# Mutating a minibinder against an MqsR family toxin

The starting design was a helical minibinder of 92 residues that sat, mainly through its second and fourth helices, on a bacterial MqsR family toxin from a type II toxin-antitoxin system. All structures and outcomes described here were computed, not measured.

Target sequence: MTRTKPYYSKKQIVNLLRKGRVYVTDEALYSAEDAFGWNLEDIKNALMRLMPKHWYKSEPRFDNPKIWVDYYRARNIMGENIYTHFYVEEDILIIDSFKEL

Starting binder: QNVRLRMTPERLAEKIVANEELMGSMPIETPEQREAARRIRERLEALEEFYRRTVARGGRIDREEFERLRRQLQRAWWDLIAARREARRRAR

Predicted starting complex, target first:
């Protein structure tokens, strides 16, 4: 059965972001700086703006299929077009990729 | 080349603050978790000291030292995540 909506709700993502329960990988951080000139606060602000319409798939992690990854392709977020994917592990939102679409 | 030069003292300070915020957001409940958290704090102290030395030297980032410290901090975070995951597994 194929999913019709994000695995992680916007409410869940926003809650984790507001609590500071976010870990942006070094790779995602560097890519966002390179593509957009964005710092960590900018990345968090962009994530807050993601909507279900920007989501395009969810897949289990290959190396830990108990963990689901949400994939977003979002146009016109803070003036940029972004690709990001992330998951939640132990109540930490882990931003694994964040780059130009 | 721009990627290699983008880390600045300001961004380093932001990274330190974000890691402190993440640590403060979580309960640390088991001896294994407390040890992992201690190692994260130790690595953050090292990064904070690196920040102070960098500022004292005019803000030029020693890339090799920064990459080493960043990797050590990342490993410490994954150790905490693993300890939390194991504690939840045993609680079932």
């Amino acid at each position: 059965m194929t999913r019709t909506k994000p695995y992680y709700s916007k409410k869940q993502i926003v809650n984790l972001l507001r609590k500071g329960r976010v870990y942006v990988t070094d790779e995602a951080l560097y890519s966002a700086e390179d593509a957009f000139g964005w710092n960590l606060e900018d990345i968090k602000n962009a994530l807050m703006r993601l909507m279900p319409k920007h989501w395009y798939k969810s897949e289990p992690r290959f190396d830990n299929p108990k963990i689901w990854v949400d994939y977003y392709r979002a146009r016109n977020i803070m003036g940029e077009n972004i690709y990001t994917h992330f998951y939640v592990e132990e109540d930490i939102l882990i931003i694994d990729s964040f780059k130009e679409l | 080349q721009n990627v290699r030069l983008r880390m600045t003292p300001e961004r380093l300070a932001e990274k330190i603050v974000a890691n402190e915020e993440l640590m403060g957001s979580m309960p640390i409940e088991t001896p294994e978790q407390r040890e992992a958290a201690r190692r994260i704090r130790e690595r953050l102290e090292a990064l904070e000291e690196f920040y102070r030395r960098t500022v004292a030297r005019g803000g030029r980032i020693d890339r090799e030292e920064f990459e080493r410290l960043r990797r050590q901090l990342q490993r410490a975070w994954w150790d905490l995540i693993a300890a939390r995951r194991e504690a939840r597994r045993r609680a079932r």

On binder helix 2, R11, K15 and E21 formed salt bridges with target E33, D26 and K44, respectively. Binder L22, S25 and the loop residue M26 gathered around target R21. On helix 4, R70 met target D26 and Y30, while W77, W78 and I81 covered a strand surface that included target Y23, I92 and I94. Beyond them, binder R85 and R88 paired with target E89 and E90. Each mutation was made in the best binder so far, called the baseline.

1. A18G, in helix 2, ranked lower than the starting design. Alanine had only grazed target L40, and glycine did the same. A few contacts shifted elsewhere, but the likelier cost was glycine's flexibility, which tends to destabilize a helix.

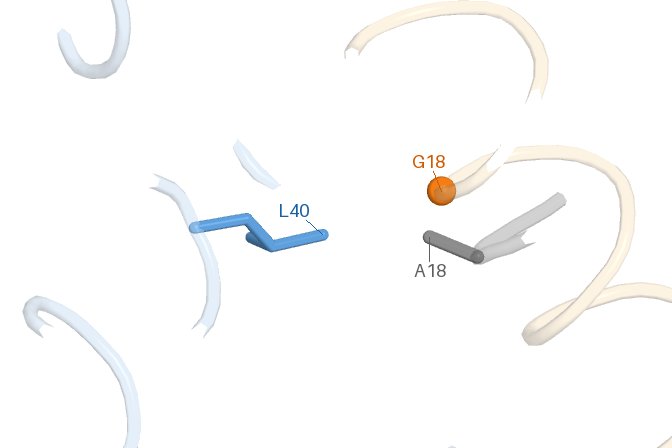
A18G beside target L40, with the old side chain in gray, the new one in orange and the target in blue. These views use one predicted model apiece and draw its polar contacts as dashes; the text follows the consensus of the predictions, so the two can differ.

2. S25T, at the end of helix 2, left the ranking about where it was. Both residues lay against target R21 and hydrogen-bonded to it through their backbone, so the added methyl group apparently found nothing useful to do.

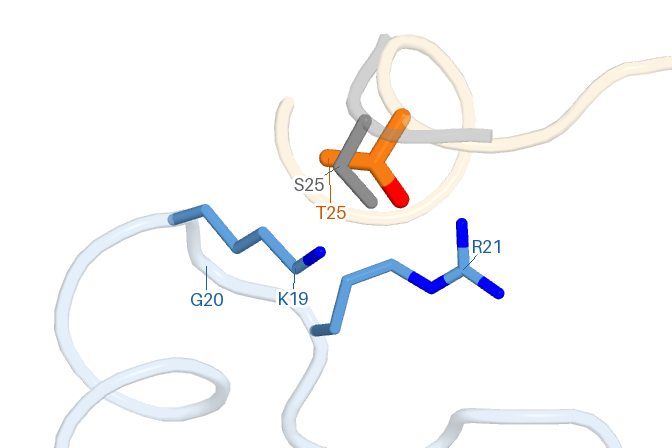
S25T with target K19, G20 and R21.

3. V3R, in helix 1, was neither favored nor disfavored. Valine had just brushed target Y30, and arginine found no lasting partner. The contacts of binder R6 with target E33 and binder L22 with target I92 disappeared at no evident cost.

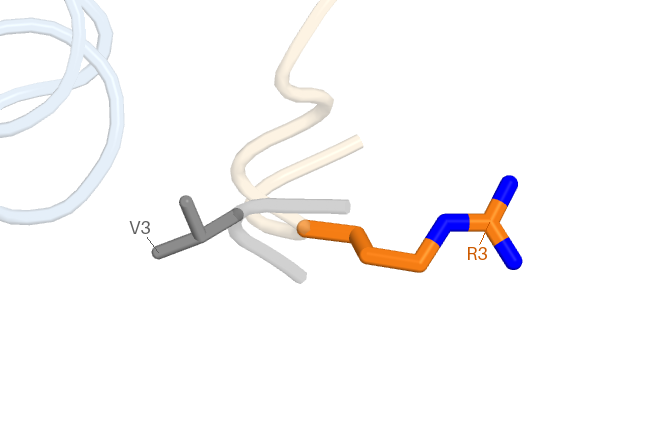
V3R, with the old binder laid onto the new pose and no target residue near enough to draw.

4. With R11N, in helix 2, the design ranked lower. Arginine had bridged to target E33 and rested on target N39, whereas asparagine kept no stable contact and the binder sat differently. The shorter side chain probably could not span the gap.

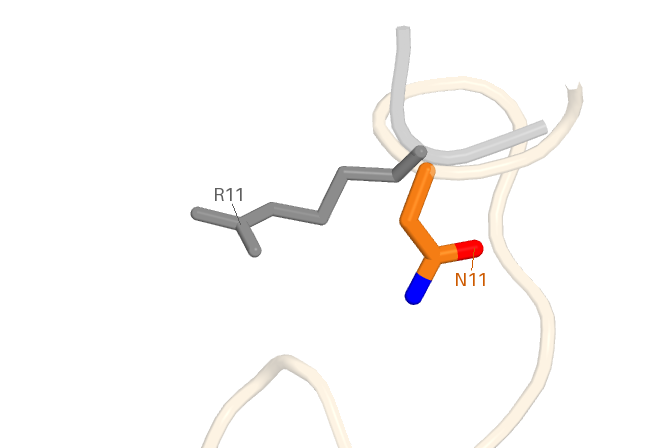
R11N, with the old binder overlaid on the new pose and no target residue within drawing range.

5. M26L, in the loop after helix 2, ranked higher and became the baseline. Leucine touched target R21 and I92 just as methionine had. Elsewhere, binder R84 gained a hydrogen bond to the backbone of target E90, and binder R6 left target E33. The local contacts do not explain the gain, though a less flexible side chain may have suited the site.

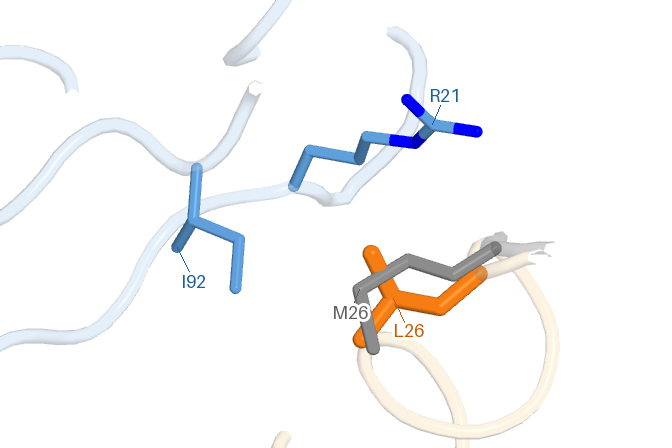
M26L with target R21 and I92.

6. R70Y, in helix 4, was strongly disfavored by the calculation. Arginine had lain against target D26 and Y30, forming a salt bridge with the former; tyrosine merely touched D26. Binder K15 also lost its bridge to that aspartate, and binder R11 left target N39. Stripping the aspartate of both partners plausibly outweighed a new contact between binder L5 and target E33.

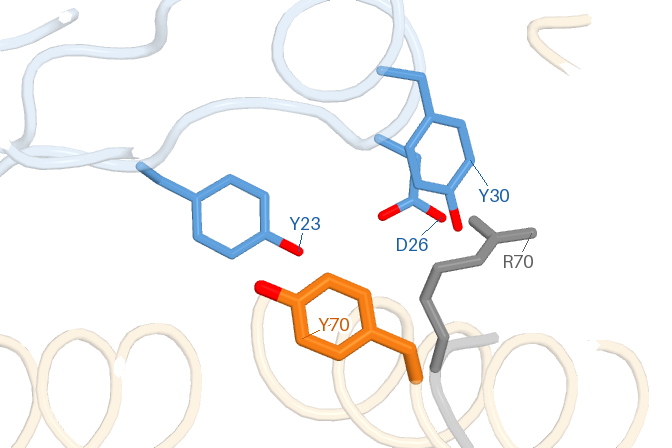
R70Y with target Y23, D26 and Y30.

7. The helix 2 mutant L22P ranked far lower. Leucine had nestled among target R21, Y23 and I92, and with proline the binder could not be placed reliably. Proline both removes that nonpolar bulk and disrupts helical hydrogen bonding, and either could have been responsible.

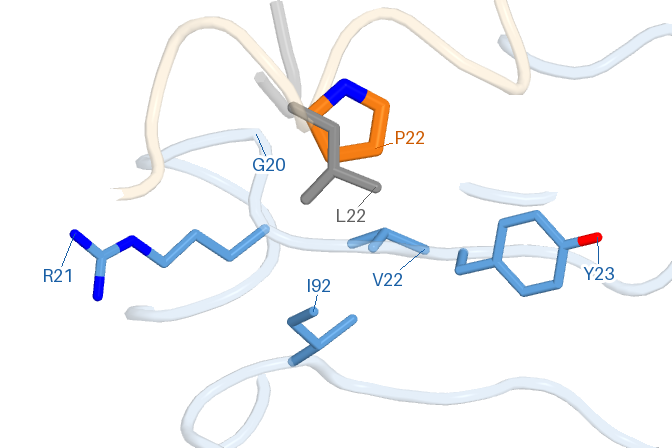
L22P with target R21, Y23, I92 and their neighbors.

8. A18F was favored by the calculation and joined M26L in the baseline. Where alanine had scarcely reached target L40, the ring lay against both L40 and K44. Nearby, binder E14 gained contacts with target N39 and L40, including a hydrogen bond to the L40 backbone. Phenylalanine seemed to fill space that alanine and glycine had left empty.

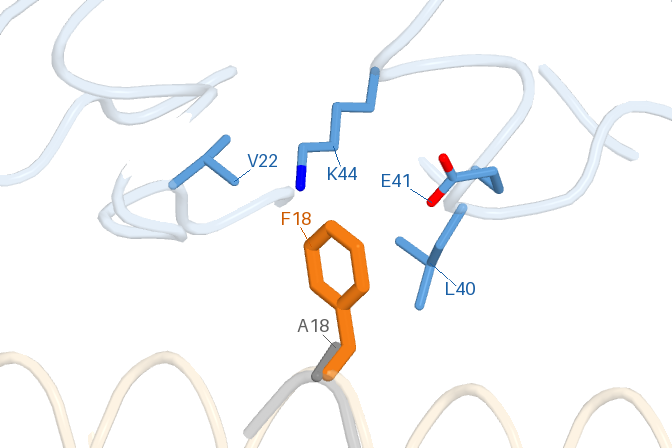
A18F with target V22, L40, E41 and K44.

9. L26F ranked far below the baseline. The ring still met target R21 and I92, but binder L22 lost target I92 and picked up target V22. Binder E14 lost its hydrogen bond to target L40, and binder V3 came off target Y30. The ring was probably too bulky for a site that accepted methionine and leucine.

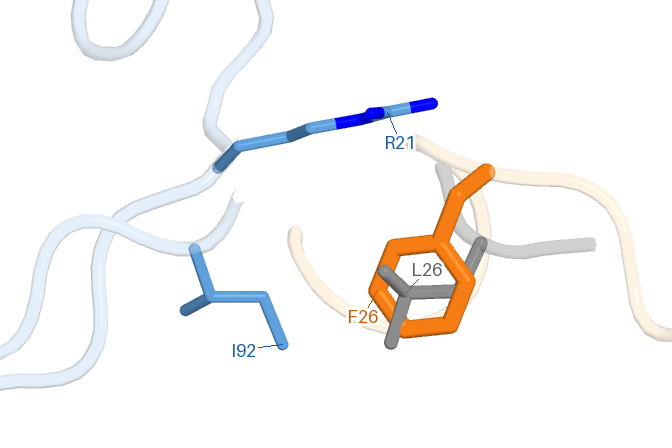
L26F with target R21 and I92.

10. R11M ranked about level with the baseline and was not kept. Methionine stayed against target E33 but gave up the salt bridge, the contact with target N39 and hydrogen bonds to the backbone of target G37 and W38. Set beside R11N, albeit on a different baseline, this suggested that reach mattered more here than charge.

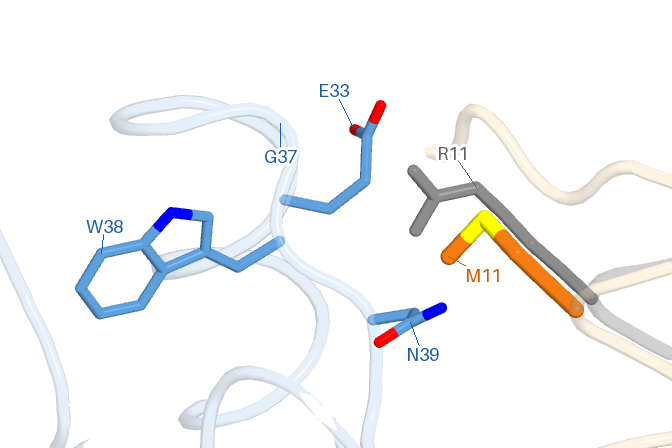
R11M with target E33, G37, W38 and N39.

11. The calculation strongly disfavored L22Q. As with proline, replacing the leucine that lay against target R21, Y23 and I92 left no dependable binding arrangement. Glutamine is comfortable in helices, so the two results together pointed to a need for nonpolar packing here.

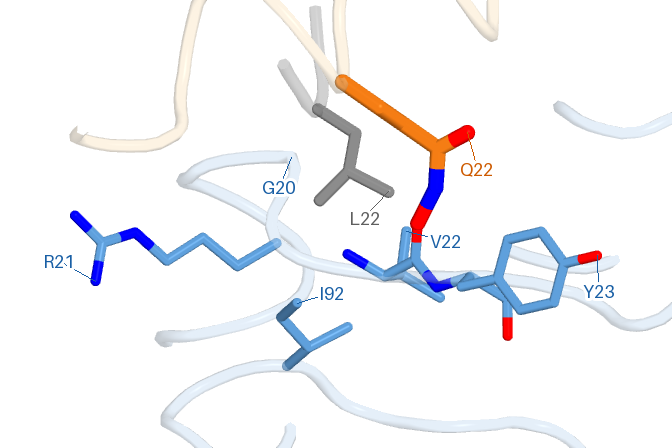
L22Q with target R21, Y23, I92 and their neighbors.

12. F18Y ranked far lower. Tyrosine kept the contacts with target L40 and K44, and also touched target V22 and hydrogen-bonded to its backbone. However, binder R11 and E14 lost their bonds to the backbone of target W38 and L40, and E14 left target N39. Accommodating the hydroxyl may have cost more, in shed water and disturbed neighbors, than its bond repaid.

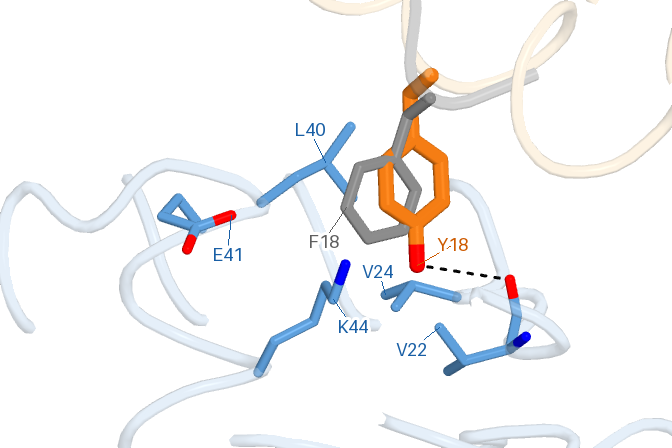
F18Y with target V22, V24, L40, E41 and K44.

13. W78M, in helix 4, made little difference to the ranking. Tryptophan had rested on target I94; methionine met target Y23 instead, and binder Q74 gained a hydrogen bond to that same tyrosine. The new contacts may have offset the lost one, and the baseline kept its tryptophan.

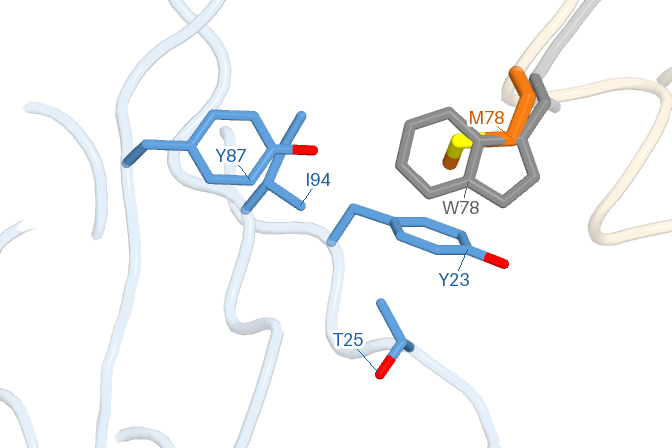
W78M with target Y23, T25, Y87 and I94.

14. V3E ranked much like the baseline. Valine had by now settled against target Y30, which glutamate only skimmed. With either charge tolerated, this position appeared to contribute little to predicted binding.

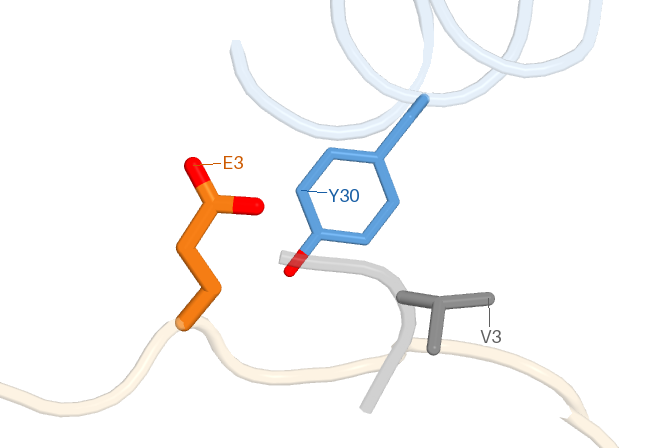
V3E near target Y30, with the old binder laid onto the new pose.

15. R70Y, now made alongside F18, ranked higher and was carried forward. Tyrosine exchanged arginine's contacts with target D26 and Y30 for one with target L29. Binder K15 also reached L29 and took over the salt bridge to target E33 from binder R11. Binder E14 shifted from target L40 to E41, and binder V3 left target Y30. Only A18F distinguished this design from mutant 6, so the phenylalanine presumably let the interface settle in a way that suited tyrosine.

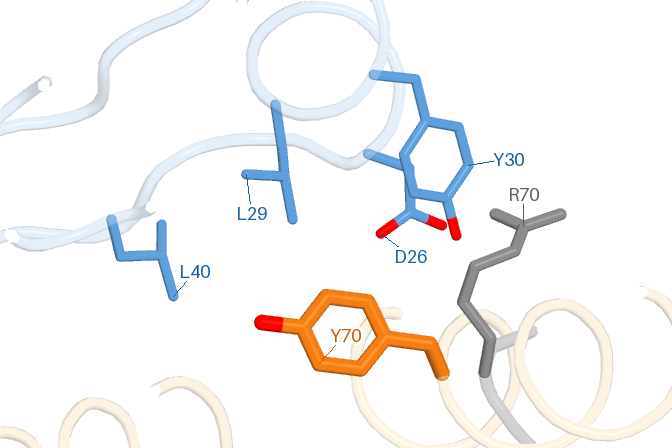
R70Y with target D26, L29, Y30 and L40.

16. R85N, late in helix 4, ranked far lower. Arginine had formed a salt bridge with target E89 and leaned on E90. The mutant docked differently, leaving asparagine faintly in touch with target E33 and D34. The charge pair had probably helped hold this end of the helix in place.

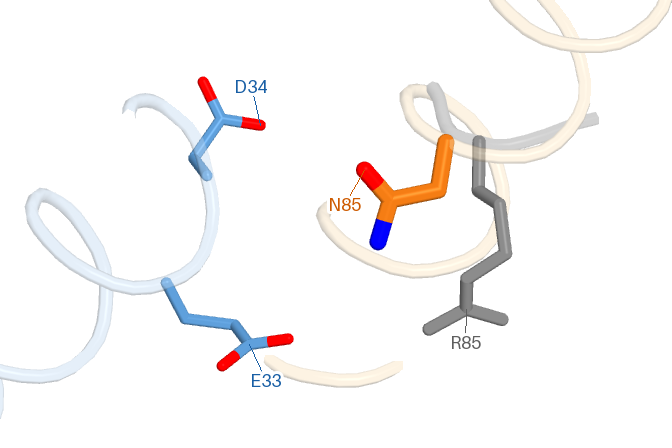
R85N with target E33 and D34, the old binder overlaid on the new pose.

17. I81H, one helical turn earlier, was disfavored by the calculation. Isoleucine had fitted against target E89 and I92. The binder again changed its placement, and histidine lay against target Y30, E33 and D34, with a hydrogen bond to E33. A polar ring seemed a poor substitute for aliphatic packing at the original site.

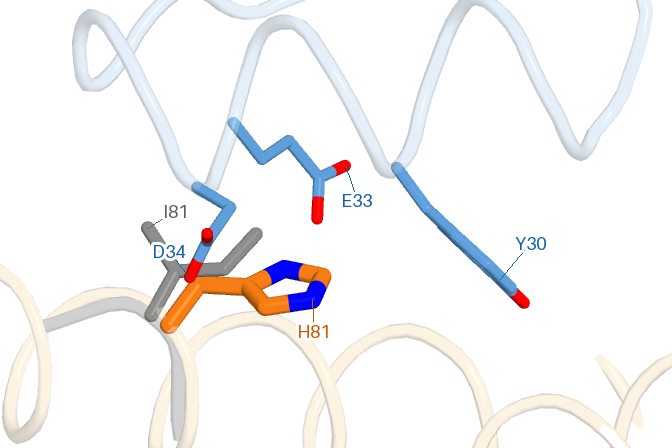
I81H with target Y30, E33 and D34, the old binder laid onto the new pose.

18. K15I, in helix 2, left the ranking essentially unchanged and was not adopted. Lysine had touched target L29 and L40, bridged to E33 and hydrogen-bonded to N39; isoleucine retained only L40. Among several shifts elsewhere, binder R11 recovered its salt bridge to target E33, which may have compensated.

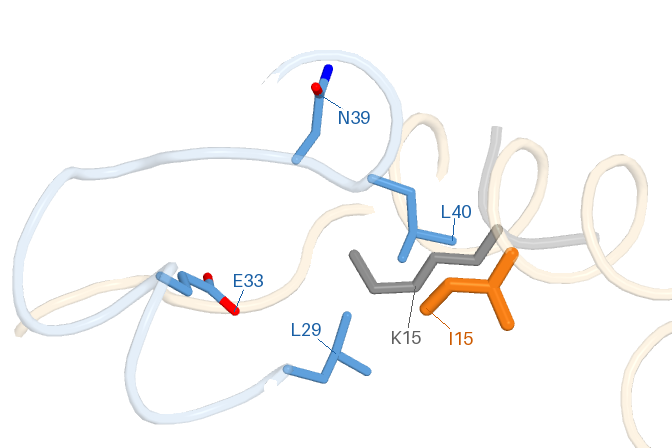
K15I with target L29, E33, N39 and L40.

The best design was mutant 15, carrying A18F, M26L and R70Y. It ranked far higher than the starting design, and its interface was predicted with confidence.

Final binder: QNVRLRMTPERLAEKIVFNEELMGSLPIETPEQREAARRIRERLEALEEFYRRTVARGGRIDREEFERLYRQLQRAWWDLIAARREARRRAR

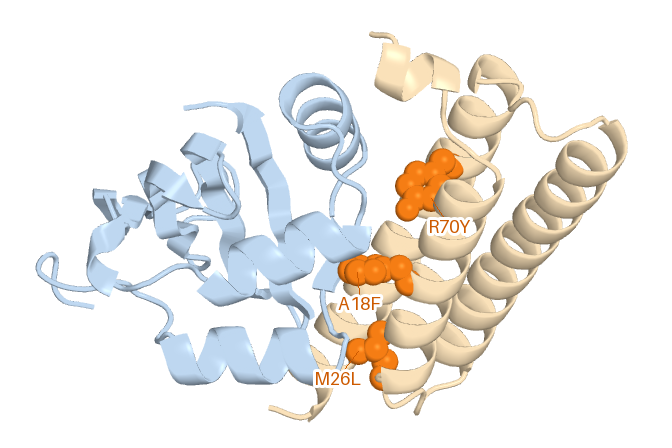
The whole final complex, with the target in pale blue, the binder in pale orange and the side chains changed by A18F, M26L and R70Y as orange spheres.

Against this target, the predictions favored closely fitted nonpolar side chains. Binder position 18 did best with phenylalanine against target V22, L40 and K44. Leucines at binder positions 22 and 26 and isoleucine at 81 together covered the patch formed by target R21, Y23 and I92. Tyrosine at binder position 70, against target L29, was favored only once F18 was present, a reason to retest a mutation after the interface changes.

Around this core, the calculation favored arginine at binder position 85, opposite target E89, and a long side chain at 11. Either binder R11 or K15 could pair with target E33, and binder positions 3, 15, 25 and 78 tolerated the replacements tried. The changes to avoid, by these predictions, were glycine or tyrosine at 18, proline or glutamine at 22, phenylalanine at 26, histidine at 81, and a short asparagine at 11 or 85.